# Designing an antibody Fv against YqfC

A protein surface built largely from β-strands poses an awkward chemical problem. Aromatic and aliphatic side chains lie beside charged groups and exposed backbone, so a binder must cover the nonpolar parts without depriving the polar ones of hydrogen bonds. Our example is such a site on the putative sporulation protein YqfC from Eubacteriales. Every structure and binding effect described here comes from computation, not experiment.

Target sequence: MLVFNMIRENISDNLKLPKEILLGASVLHVTGQYEIYIENYKNIIEYTDTLIKLQGKTCKMYITGKNLHIEYFNNEDMKIKGRFKNIEFV

Starting Fv: VH: EVQLQQSGPELVKPGASVKVSCKASGYNIDRYKLYWVKQNHGESLEWIAYILAIQGLTFYNQKFQGKATVTLDKSSSTAFMHLNSLTSEDSAVYYCARYNSRHDFWGQGTLVTVSA VL: QAVVTQESALTTSPGETVTLTCRSSTGFVTGEVTVNWVQEKPDHLFSGLIGVGNKRQPGVPARFSGSLTGDKAVLTITGAQTEDEAIYFCALHYSTQYVFGGGTKLTVL

Structure prediction before any mutation:
């Protein structure tokens, strides 16, 4: 937490690099209850149509809902669609 | 460059099995979904299954449960589809494809012919 | 299980605008579904056209565009060319299911 804040201040002053990438944090962009765009994930732990579990560098992310699918994934990001109910950071 | 190179045509007898290969190059096979698709004589397409290589997770079209088994060998970057108990209805062209909604790539197809 | 329906065949002329449609028997929940468009040219040459957010995939000509409305997906070819003669499949990804439409044969005369 403290290291994140110090790097954040330095980066915003001198560089345009996203601080999330520098700190290894996962970034979730949620649109309504239908779409989650995720950056900086490490691994897929579990994937069903009601539960998607992801491993990030700093935490796990448990996404629950109905009719879930991973639209795509690659080395850097993924997009999940469905009807989301809960996002839990573990 | 991304390429999916499939194995050559197969001529097999009814009741036999066949194993179709799909060798991936130019990308990390662990980070993408890979699909298997059947193209029927009428040119219609049916999704068979997809695999998420890093987890070994597979999802099957219910129609192909028990007929098809998909696997992946990470060390050779090669996906496989095994079809068992072949009948004439299994004669088709089979494709592997990388679908990620941003940039899809298709294999060249593998003709499987089940002789009567 | 959803059934995905497309026009079986359409005919157009070079320079014309043509629209291809894709419907699901269960209807679209546009926020919950992924729709892809795939082109098949002669000798089983498949290539992706439209993917995430109805965006053209790399190398796809600007005349191709996709849209998604409440009850259908639409592929539009603005100023069709003779090389656009092909079979066009839509594919629907909903839950863990993936379903192809029957394909539309486009003839450009």
């Amino acid at each position: 937490m403290l290291v994140f804040n110090m790097i954040r201040e330095n980066i915003s002053d001198n560089l345009k690099l996203p601080k999330e990438i520098l700190l290894g944090a996962s970034v979730l962009h949620v649109t309504g209850q239908y779409e989650i765009y995720i950056e900086n994930y490490k691994n897929i732990i579990e994937y069903t149509d009601t539960l998607i579990k992801l491993q990030g560098k700093t935490c796990k992310m448990y996404i629950t809902g109905k009719n879930l699918h991973i639209e795509y994934f690659n080395n850097e990001d993924m997009k999940i669609k469905g009807r989301f109910k809960n996002i839990e950071f573990v | 460059e991304v390429q999916l190179q499939q194995s050559g045509p197969e001529l097999v007898k009814p009741g036999a099995s066949v194993k179709v290969s799909c060798k991936a190059s130019g990308y990390n096979i662990d980070r993408y979904k890979l699909y298997w698709v059947k193209q029927n004589h009428g040119e219609s397409l049916e999704w068979i299954a997809y695999i998420l290589a890093i987890q070994g997770l597979t999802f099957y079209n219910q129609k192909f449960q028990g007929k098809a088994t998909v696997t992946l060998d990470k060390s050779s970057s090669t996906a496989f589809m095994h079809l068992n108990s072949l009948t004439s209805e299994d004669s088709a062209v089979y494709y592997c494809a990388r679908y990620n909604s941003r940039h899809d790539f298709w294999g060249q197809g593998t003709l499987v012919t089940v002789s009567a | 299980q959803a059934v995905v329906t497309q026009e079986s065949a359409l005919t157009t002329s070079p320079g014309e605008t043509v629209t291809l449609t894709c419907r699901s028997s269960t209807g679209f929940v546009t926020g919950e579904v992924t729709v892809n468009w795939v082109q098949e040219k002669p000798d089983h040459l498949f290539s992706g056209l439209i993917g995430v957010g109805n965006k053209r995939q790399p190398g796809v000509p600007a005349r191709f565009s996709g849209s998604l409305t409440g009850d259908k997906a639409v592929l539009t070819i603005t100023g069709a060319q003779t090389e656009d003669e092909a079979i066009y499949f839509c594919a629907l990804h909903y839950s863990t299911q993936y379903v192809f439409g029957g394909g539309t044969k486009l003839t450009v005369l």

Numbering is sequential along each chain and follows no antibody scheme. Binder residues are labelled VH or VL. Each design is made from, and compared with, the best one so far, called the template.

## 1. VH Lys33 and Leu52

The substitutions are VH Lys33 to Phe and VH Leu52 to Met, and computed binding goes up. In CDR-H1, the lysine donates a hydrogen bond to the backbone of target Ile70 and touches Phe73. Phenylalanine gives up that bond but lies against target Tyr47, Ile70 and Phe73. In CDR-H2, methionine keeps leucine's contacts with target Tyr47 and Phe73 and also reaches Ile44.

Fuller coverage of this nonpolar patch probably outweighs the lost bond, though neither substitution is tested alone. Both enter the template.

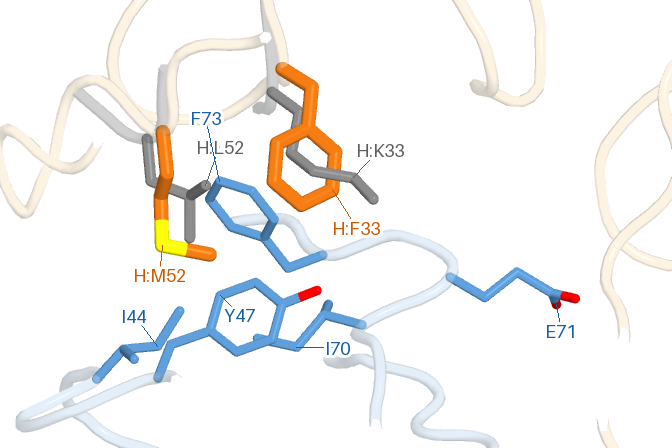
VH Lys33 to Phe and Leu52 to Met near target Ile44, Tyr47, Ile70 and Phe73, with old side chains gray, new ones orange and target residues blue. In every panel, a dashed line is a polar contact in that particular model; the description keeps to bonds found in a majority of the models.

## 2. VH Tyr50 and VL Glu32

With VH Tyr50 to Phe and VL Glu32 to Gln, computed binding holds about level. VH Tyr50 only grazes target Tyr47 here, and phenylalanine has no persistent contact. In CDR-L1, glutamine loses the salt bridge to target Arg83 but still rests against Gly82 and Arg83. The charge therefore seems dispensable, at least in this pairing. The template is unchanged.

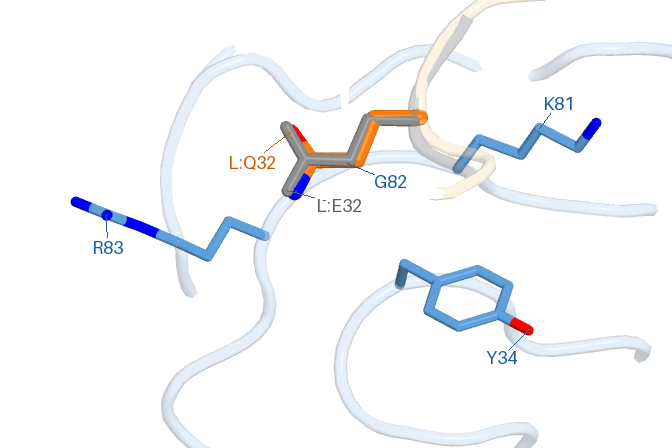
VL Glu32 to Gln beside target Tyr34, Lys81, Gly82 and Arg83.

## 3. VH Arg31 and Leu57

Computed binding goes up when VH Arg31 changes to Lys and VH Leu57 to Ile. The CDR-H1 arginine touches target Asn74 and hydrogen-bonds to Asn75, whereas lysine simply rests against Asn75. At VH position 57, either isomer brushes target Tyr47. These contacts do not explain the gain. Both substitutions are carried forward.

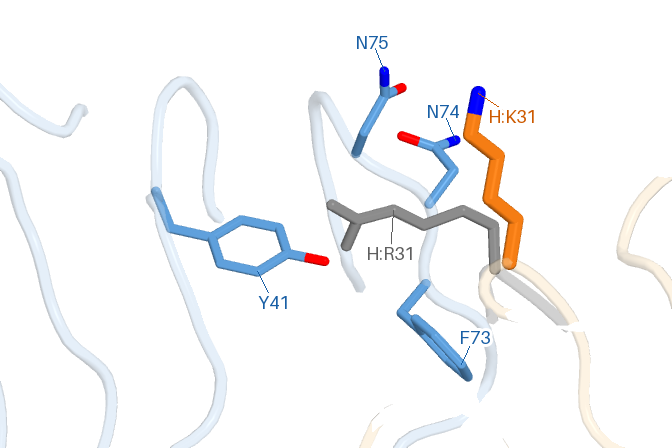
VH Arg31 to Lys near target Tyr41, Phe73, Asn74 and Asn75.

## 4. VL Gly31 and Thr96

This design takes VL Gly31 to Pro and VL Thr96 to Glu, and computed binding goes down sharply. Proline gains contact with target Tyr34 and a backbone hydrogen bond to Lys81, while VL Val33 loses its own bond to that lysine. In CDR-L3, threonine sits against target Tyr47 and Asp49; glutamate instead puts a negative charge close to Asp49. Repulsion is a plausible cause, although proline may also constrain CDR-L1. The template stands.

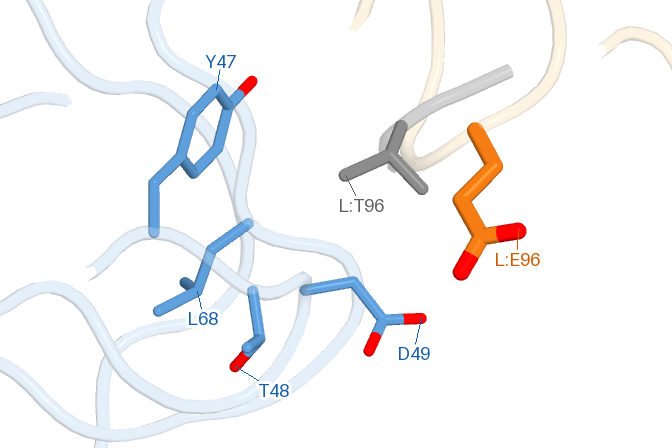
VL Thr96 to Glu near target Tyr47, Asp49 and Leu68.

## 5. VH Tyr32 and Gln55

Changing VH Tyr32 to Met and VH Gln55 to Leu sends computed binding up. Both residues at VH position 32 make only glancing contact with target Phe73. In CDR-H2, glutamine hydrogen-bonds to target Asn43 and the Ile44 backbone, whereas leucine lies along Ile44, Ile45, Glu46 and Tyr47.

Exposed hydrogen bonds often contribute little, since water offers similar ones, so covering the strand may be the better trade. The pair joins the template, with the credit unresolved between them.

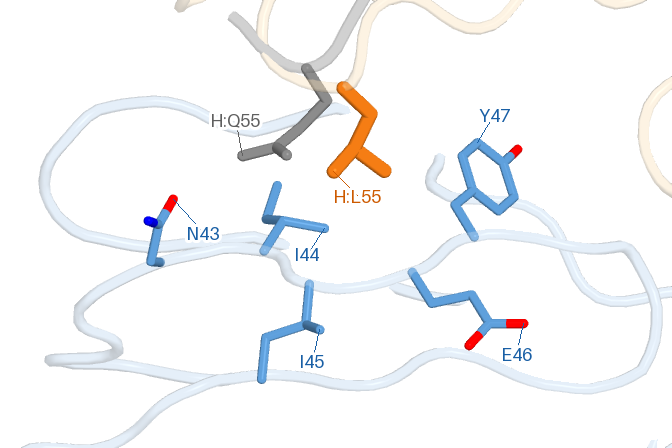
VH Gln55 to Leu along target residues Asn43 to Tyr47.

## 6. VH Phe59 and VL Thr30

After VH Phe59 to Val and VL Thr30 to Ile, computed binding goes down steeply. The CDR-H2 phenylalanine meets target Tyr47, which the shorter valine no longer reaches. VL position 30 has no lasting target contact either way. Losing the aromatic contact is the likelier cause, despite small gains elsewhere. Neither substitution is kept.

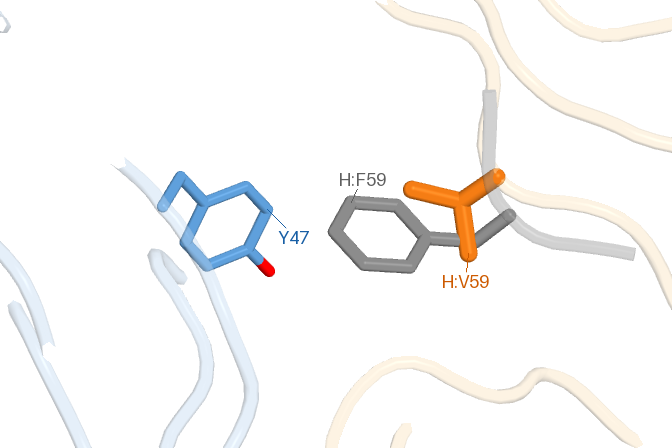
VH Phe59 to Val beside target Tyr47.

## 7. VH Met52 and Leu55

Here VH Met52 goes to Thr and VH Leu55 to Phe; computed binding goes down. Threonine retains target Tyr47 and Phe73 but loses Ile44. Phenylalanine touches target Asn43, Ile44 and Phe73, abandoning leucine's run from Ile45 to Tyr47. Reach and shape appear to matter as well as hydrophobicity. The template stays.

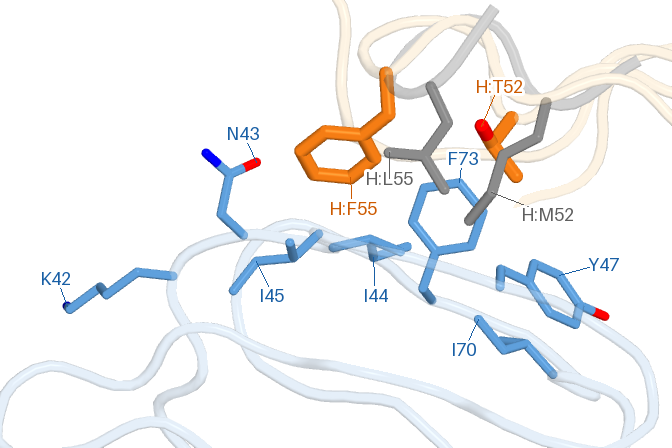
VH Leu55 to Phe and Met52 to Thr near target Asn43, Ile44, Ile45, Tyr47 and Phe73.

## 8. VH Arg102 and VL Gln57

The pair VH Arg102 to His and VL Gln57 to Val makes computed binding go up. These positions, in CDR-H3 and CDR-L2 respectively, have no steady contact with the target before or after, so the contacts offer no explanation. Both substitutions pass into the template.

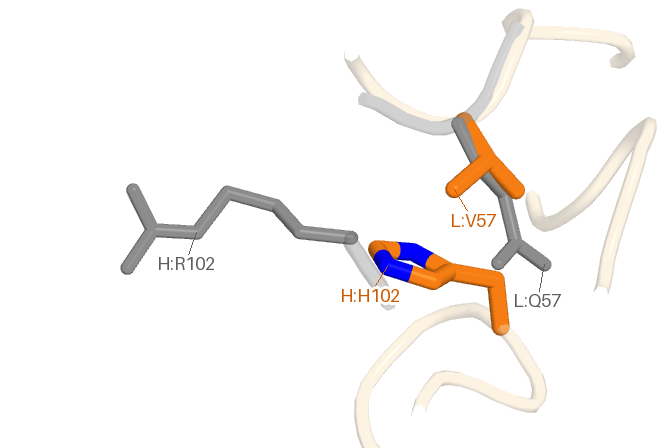
VH Arg102 to His and VL Gln57 to Val, with the old binder laid onto the new pose and no target residue close enough to draw.

## 9. VH Ser101 and VL His93

Computed binding goes down markedly with VH Ser101 to Gly and VL His93 to Arg. In CDR-H3, glycine keeps little of serine's contact with target Tyr72. In CDR-L3, arginine touches target His69, as histidine does, and adds hydrogen bonds to the backbone of Ile70 and Glu71. Meanwhile, VH Tyr50 and VL Thr96 lose their interactions with target Tyr47. The new bonds may come at the expense of the surrounding fit. The design is set aside.

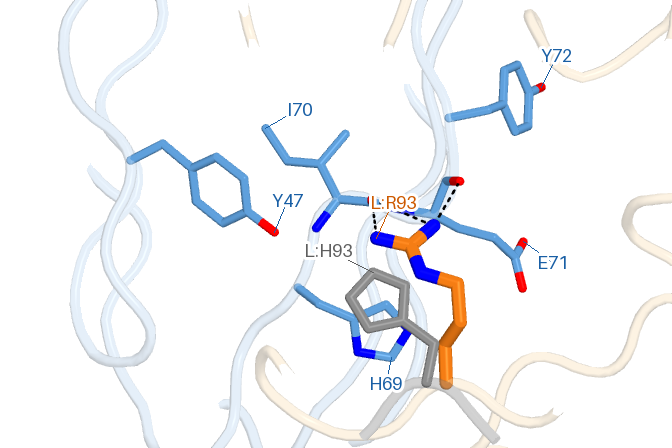
VL His93 to Arg near target Tyr47, His69, Ile70 and Glu71.

## 10. VH Ile54 and VL Tyr94

Next come VH Ile54 to Glu and VL Tyr94 to Asp, with which computed binding goes far down. Glutamate exchanges isoleucine's contact with target Phe73 for contact with Ile44 and a hydrogen bond to its backbone. Aspartate loses tyrosine's packing and hydrogen bond with target Asn67 and only skims His69. Either charge could cost more to desolvate than it repays. The template remains.

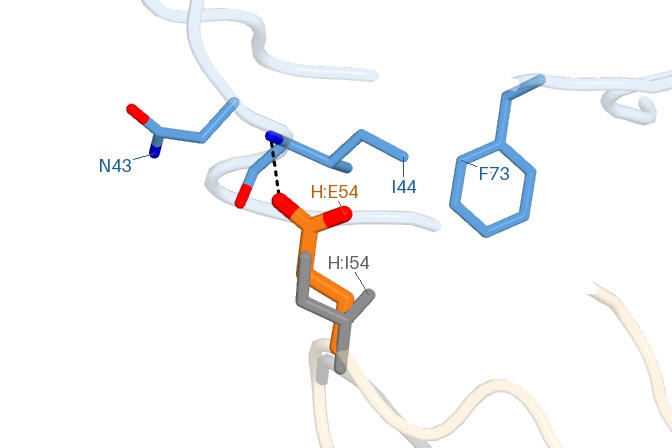
VH Ile54 to Glu near target Asn43, Ile44 and Phe73.

## 11. VH Phe59 and VL Ser95

When VH Phe59 becomes Ser and VL Ser95 becomes Asn, computed binding goes down heavily. Like valine earlier, serine at VH position 59 fails to reach target Tyr47. In CDR-L3, asparagine preserves the backbone hydrogen bond to target His69 but loses the bond to Asp49 and contact with Asn67. CDR-L1 also loses its polar links to target Lys81 and Arg83. Both substitutions could contribute, and neither is retained.

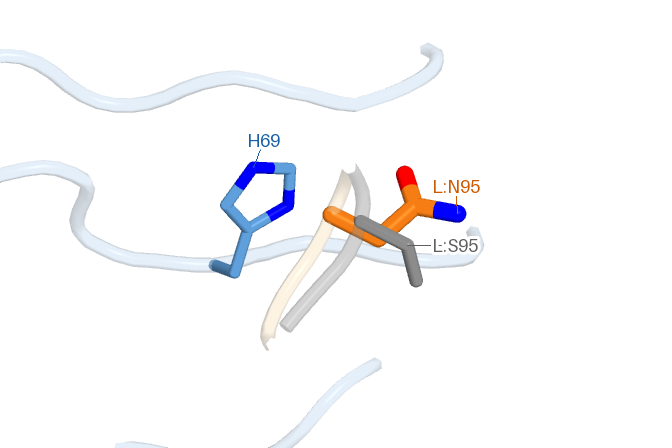
VL Ser95 to Asn beside target His69, with the old binder laid onto the new pose.

## 12. VL Val33 and Ser95

With VL Val33 to Pro and VL Ser95 to Ile, computed binding goes down drastically. The complex cannot be modelled reliably, so the new contacts are unknown. In the template, valine's backbone bonds to target Lys81, and serine bonds to Asp49. Proline lacks a backbone NH and restricts the loop, while isoleucine has no hydroxyl; either might matter. The template is unchanged.

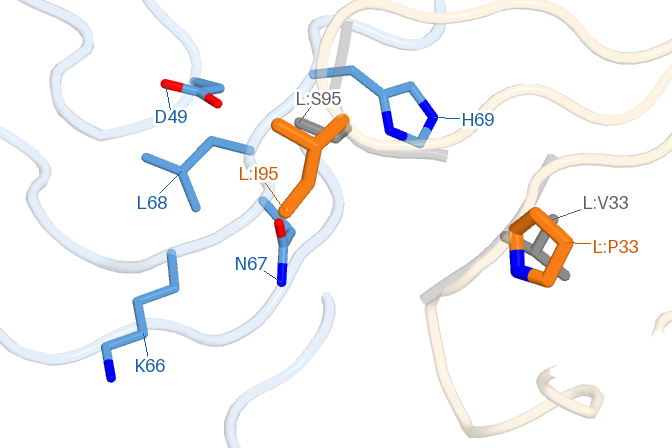
VL Ser95 to Ile and Val33 to Pro, laid onto the template's pose, with target Asp49, Asn67 and His69.

## 13. VH Leu55 and Tyr99

Taking VH Leu55 to Arg and VH Tyr99 to Leu drives computed binding far down. Arginine hydrogen-bonds to the backbone of target Ile44 and Ile45 but packs only against Ile44. Like glutamine and phenylalanine, it covers less of the strand than leucine, which may be the common weakness. In CDR-H3, tyrosine's faint contact with target Glu71 disappears, as does that of VH Ser101 with Tyr72. Both substitutions are dropped.

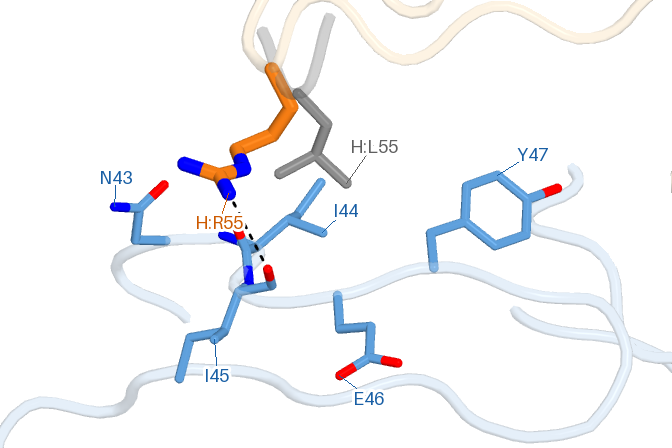
VH Leu55 to Arg along target residues Asn43 to Tyr47.

## 14. VH Lys31 and VL Thr96

For VH Lys31 to Asp with VL Thr96 to Val, computed binding goes down greatly. No dependable pose emerges, so explanations are tentative. The template's lysine hydrogen-bonds to target Asn75, and aspartate is shorter and oppositely charged. Valine matches threonine's shape but offers no hydroxyl beside target Asp49. The template stands.

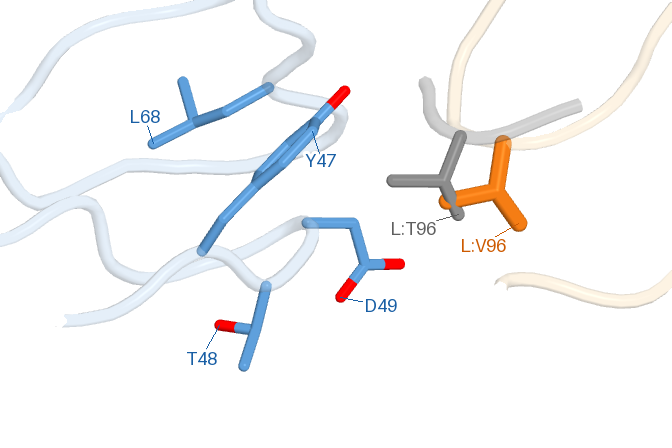
VL Thr96 to Val, laid onto the template's pose, near target Tyr47, Asp49 and Leu68.

## 15. VL Glu32 and Thr96

Computed binding goes down sharply after VL Glu32 to Tyr and VL Thr96 to Ser. Tyrosine lies against target Tyr34, Gly82 and Arg83, without the salt bridge. Serine bonds to the backbone of target Leu68 but loses threonine's contacts with Tyr47 and Asp49. Considered alongside glutamate and valine, this suggests that VL position 96 may need both threonine's shape and its hydroxyl. Neither change is adopted.

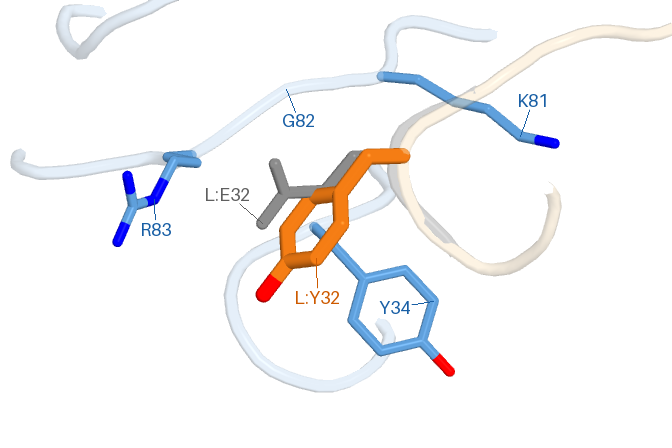
VL Glu32 to Tyr beside target Tyr34, Lys81, Gly82 and Arg83.

## 16. VH Tyr99 and VL Glu32

This design combines VH Tyr99 to Ile with VL Glu32 to Leu, and computed binding goes down steeply. Leucine touches target Tyr34, Gly82 and Arg83 but can form no salt bridge. Isoleucine loses the slight contact with target Glu71, and VH Ser101 again leaves Tyr72. That recurrence hints that VH Tyr99 supports the shape of CDR-H3. The template stays.

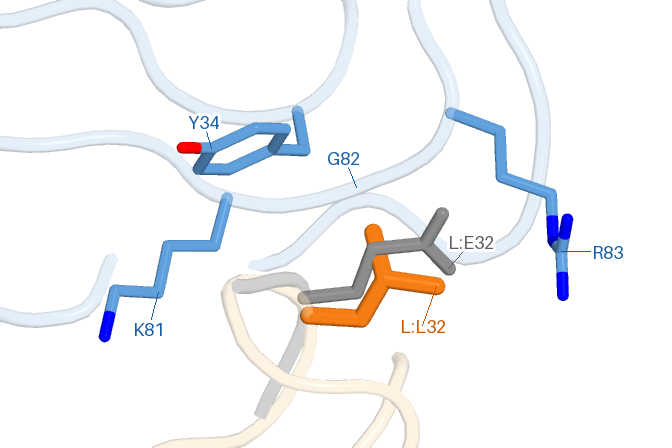
VL Glu32 to Leu beside target Tyr34, Lys81, Gly82 and Arg83.

## 17. VH Ile57 and VL His93

Returning VH Ile57 to Leu while changing VL His93 to Leu brings computed binding far down. The two positions still touch target Tyr47 and His69 respectively, although VH Leu55 slips off Tyr47. The contacts explain little of so large a loss; histidine's flat, polar ring may fit in a way leucine cannot. The design is set aside.

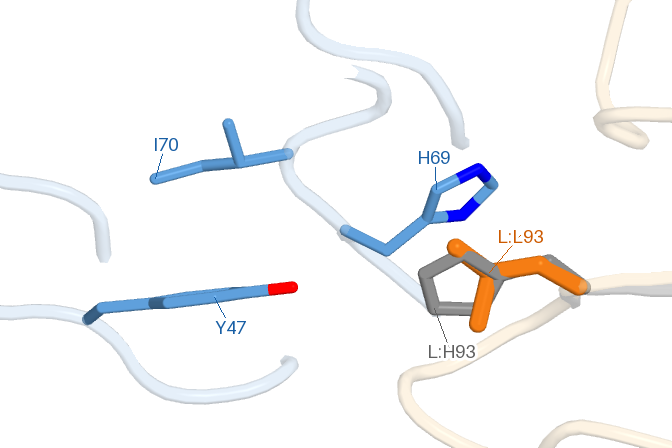
VL His93 to Leu near target Tyr47, His69 and Ile70.

## 18. VL Glu32 and His93

With VL Glu32 to Ala and VL His93 to Ile, computed binding goes down markedly. Alanine keeps target Gly82 but loses Arg83. Isoleucine still meets target His69, yet VH Tyr50 and Leu55 both lose hold of Tyr47. Every replacement of VL His93 coincides with lost contacts at that tyrosine, suggesting that histidine helps position the wider interface. Neither substitution is kept.

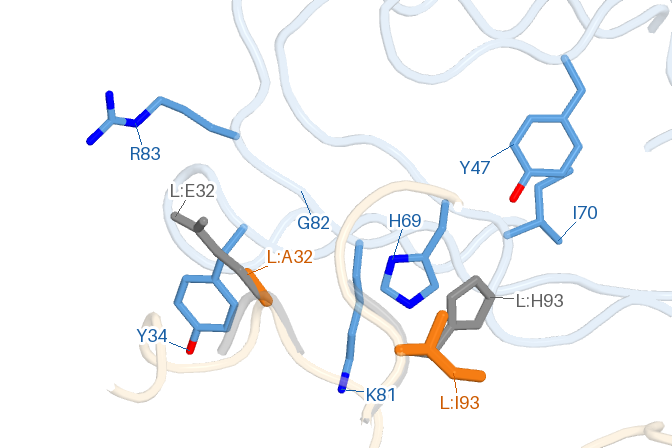
VL Glu32 to Ala and His93 to Ile near target Tyr47, His69, Gly82 and Arg83.

## What this target wants

The best Fv is design 8, with computed binding far above the start and a confidently modelled interface. It carries Lys31, Met32, Phe33, Met52, Leu55, Ile57 and His102 in VH, and Val57 in VL.

Final Fv: VH: EVQLQQSGPELVKPGASVKVSCKASGYNIDKMFLYWVKQNHGESLEWIAYIMAILGITFYNQKFQGKATVTLDKSSSTAFMHLNSLTSEDSAVYYCARYNSHHDFWGQGTLVTVSA VL: QAVVTQESALTTSPGETVTLTCRSSTGFVTGEVTVNWVQEKPDHLFSGLIGVGNKRVPGVPARFSGSLTGDKAVLTITGAQTEDEAIYFCALHYSTQYVFGGGTKLTVL

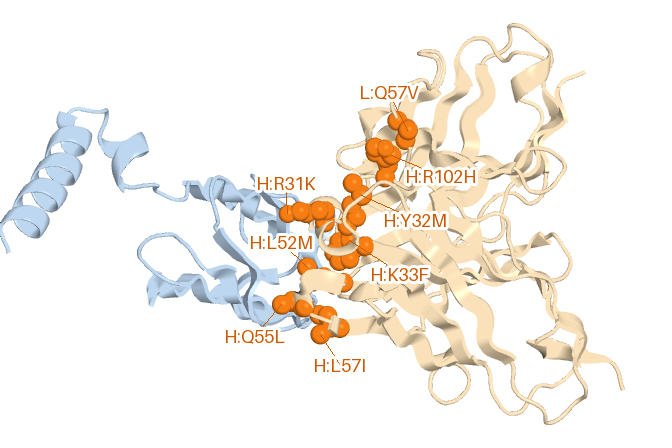
The final complex, with the target pale blue, the binder pale orange and side chains that differ from the start as orange spheres.

Because substitutions come in pairs, preferences at single positions remain inferences. The predictions favor nonpolar coverage of target Ile44, Tyr47, Ile70 and Phe73. VH supplies it through aromatic rings at positions 33 and 59, a long, flexible Met52, and aliphatic Ile54, Leu55 and Ile57. Nearby, VH Lys31 bonds to target Asn75 and VH Ser101 meets Tyr72, perhaps supported by VH Tyr99.

From VL, the predictions favor a closely fitted polar surface: His93 against target His69, Tyr94 at Asn67, and the small hydroxyl-bearing Ser95 and Thr96 beside Asp49. VL Val33 bonds through its backbone to target Lys81, and VL Thr34 bonds to His69 and Glu71. Beside target Arg83, VL position 32 appears to accept glutamate or glutamine, suggesting that length and polarity matter more than charge.

The predictions argue against shortening VH Phe59, adding charge at VH positions 54 or 55, placing an acid near target Asp49, putting proline into CDR-L1, or replacing the polar residues of CDR-L3 with aliphatic ones.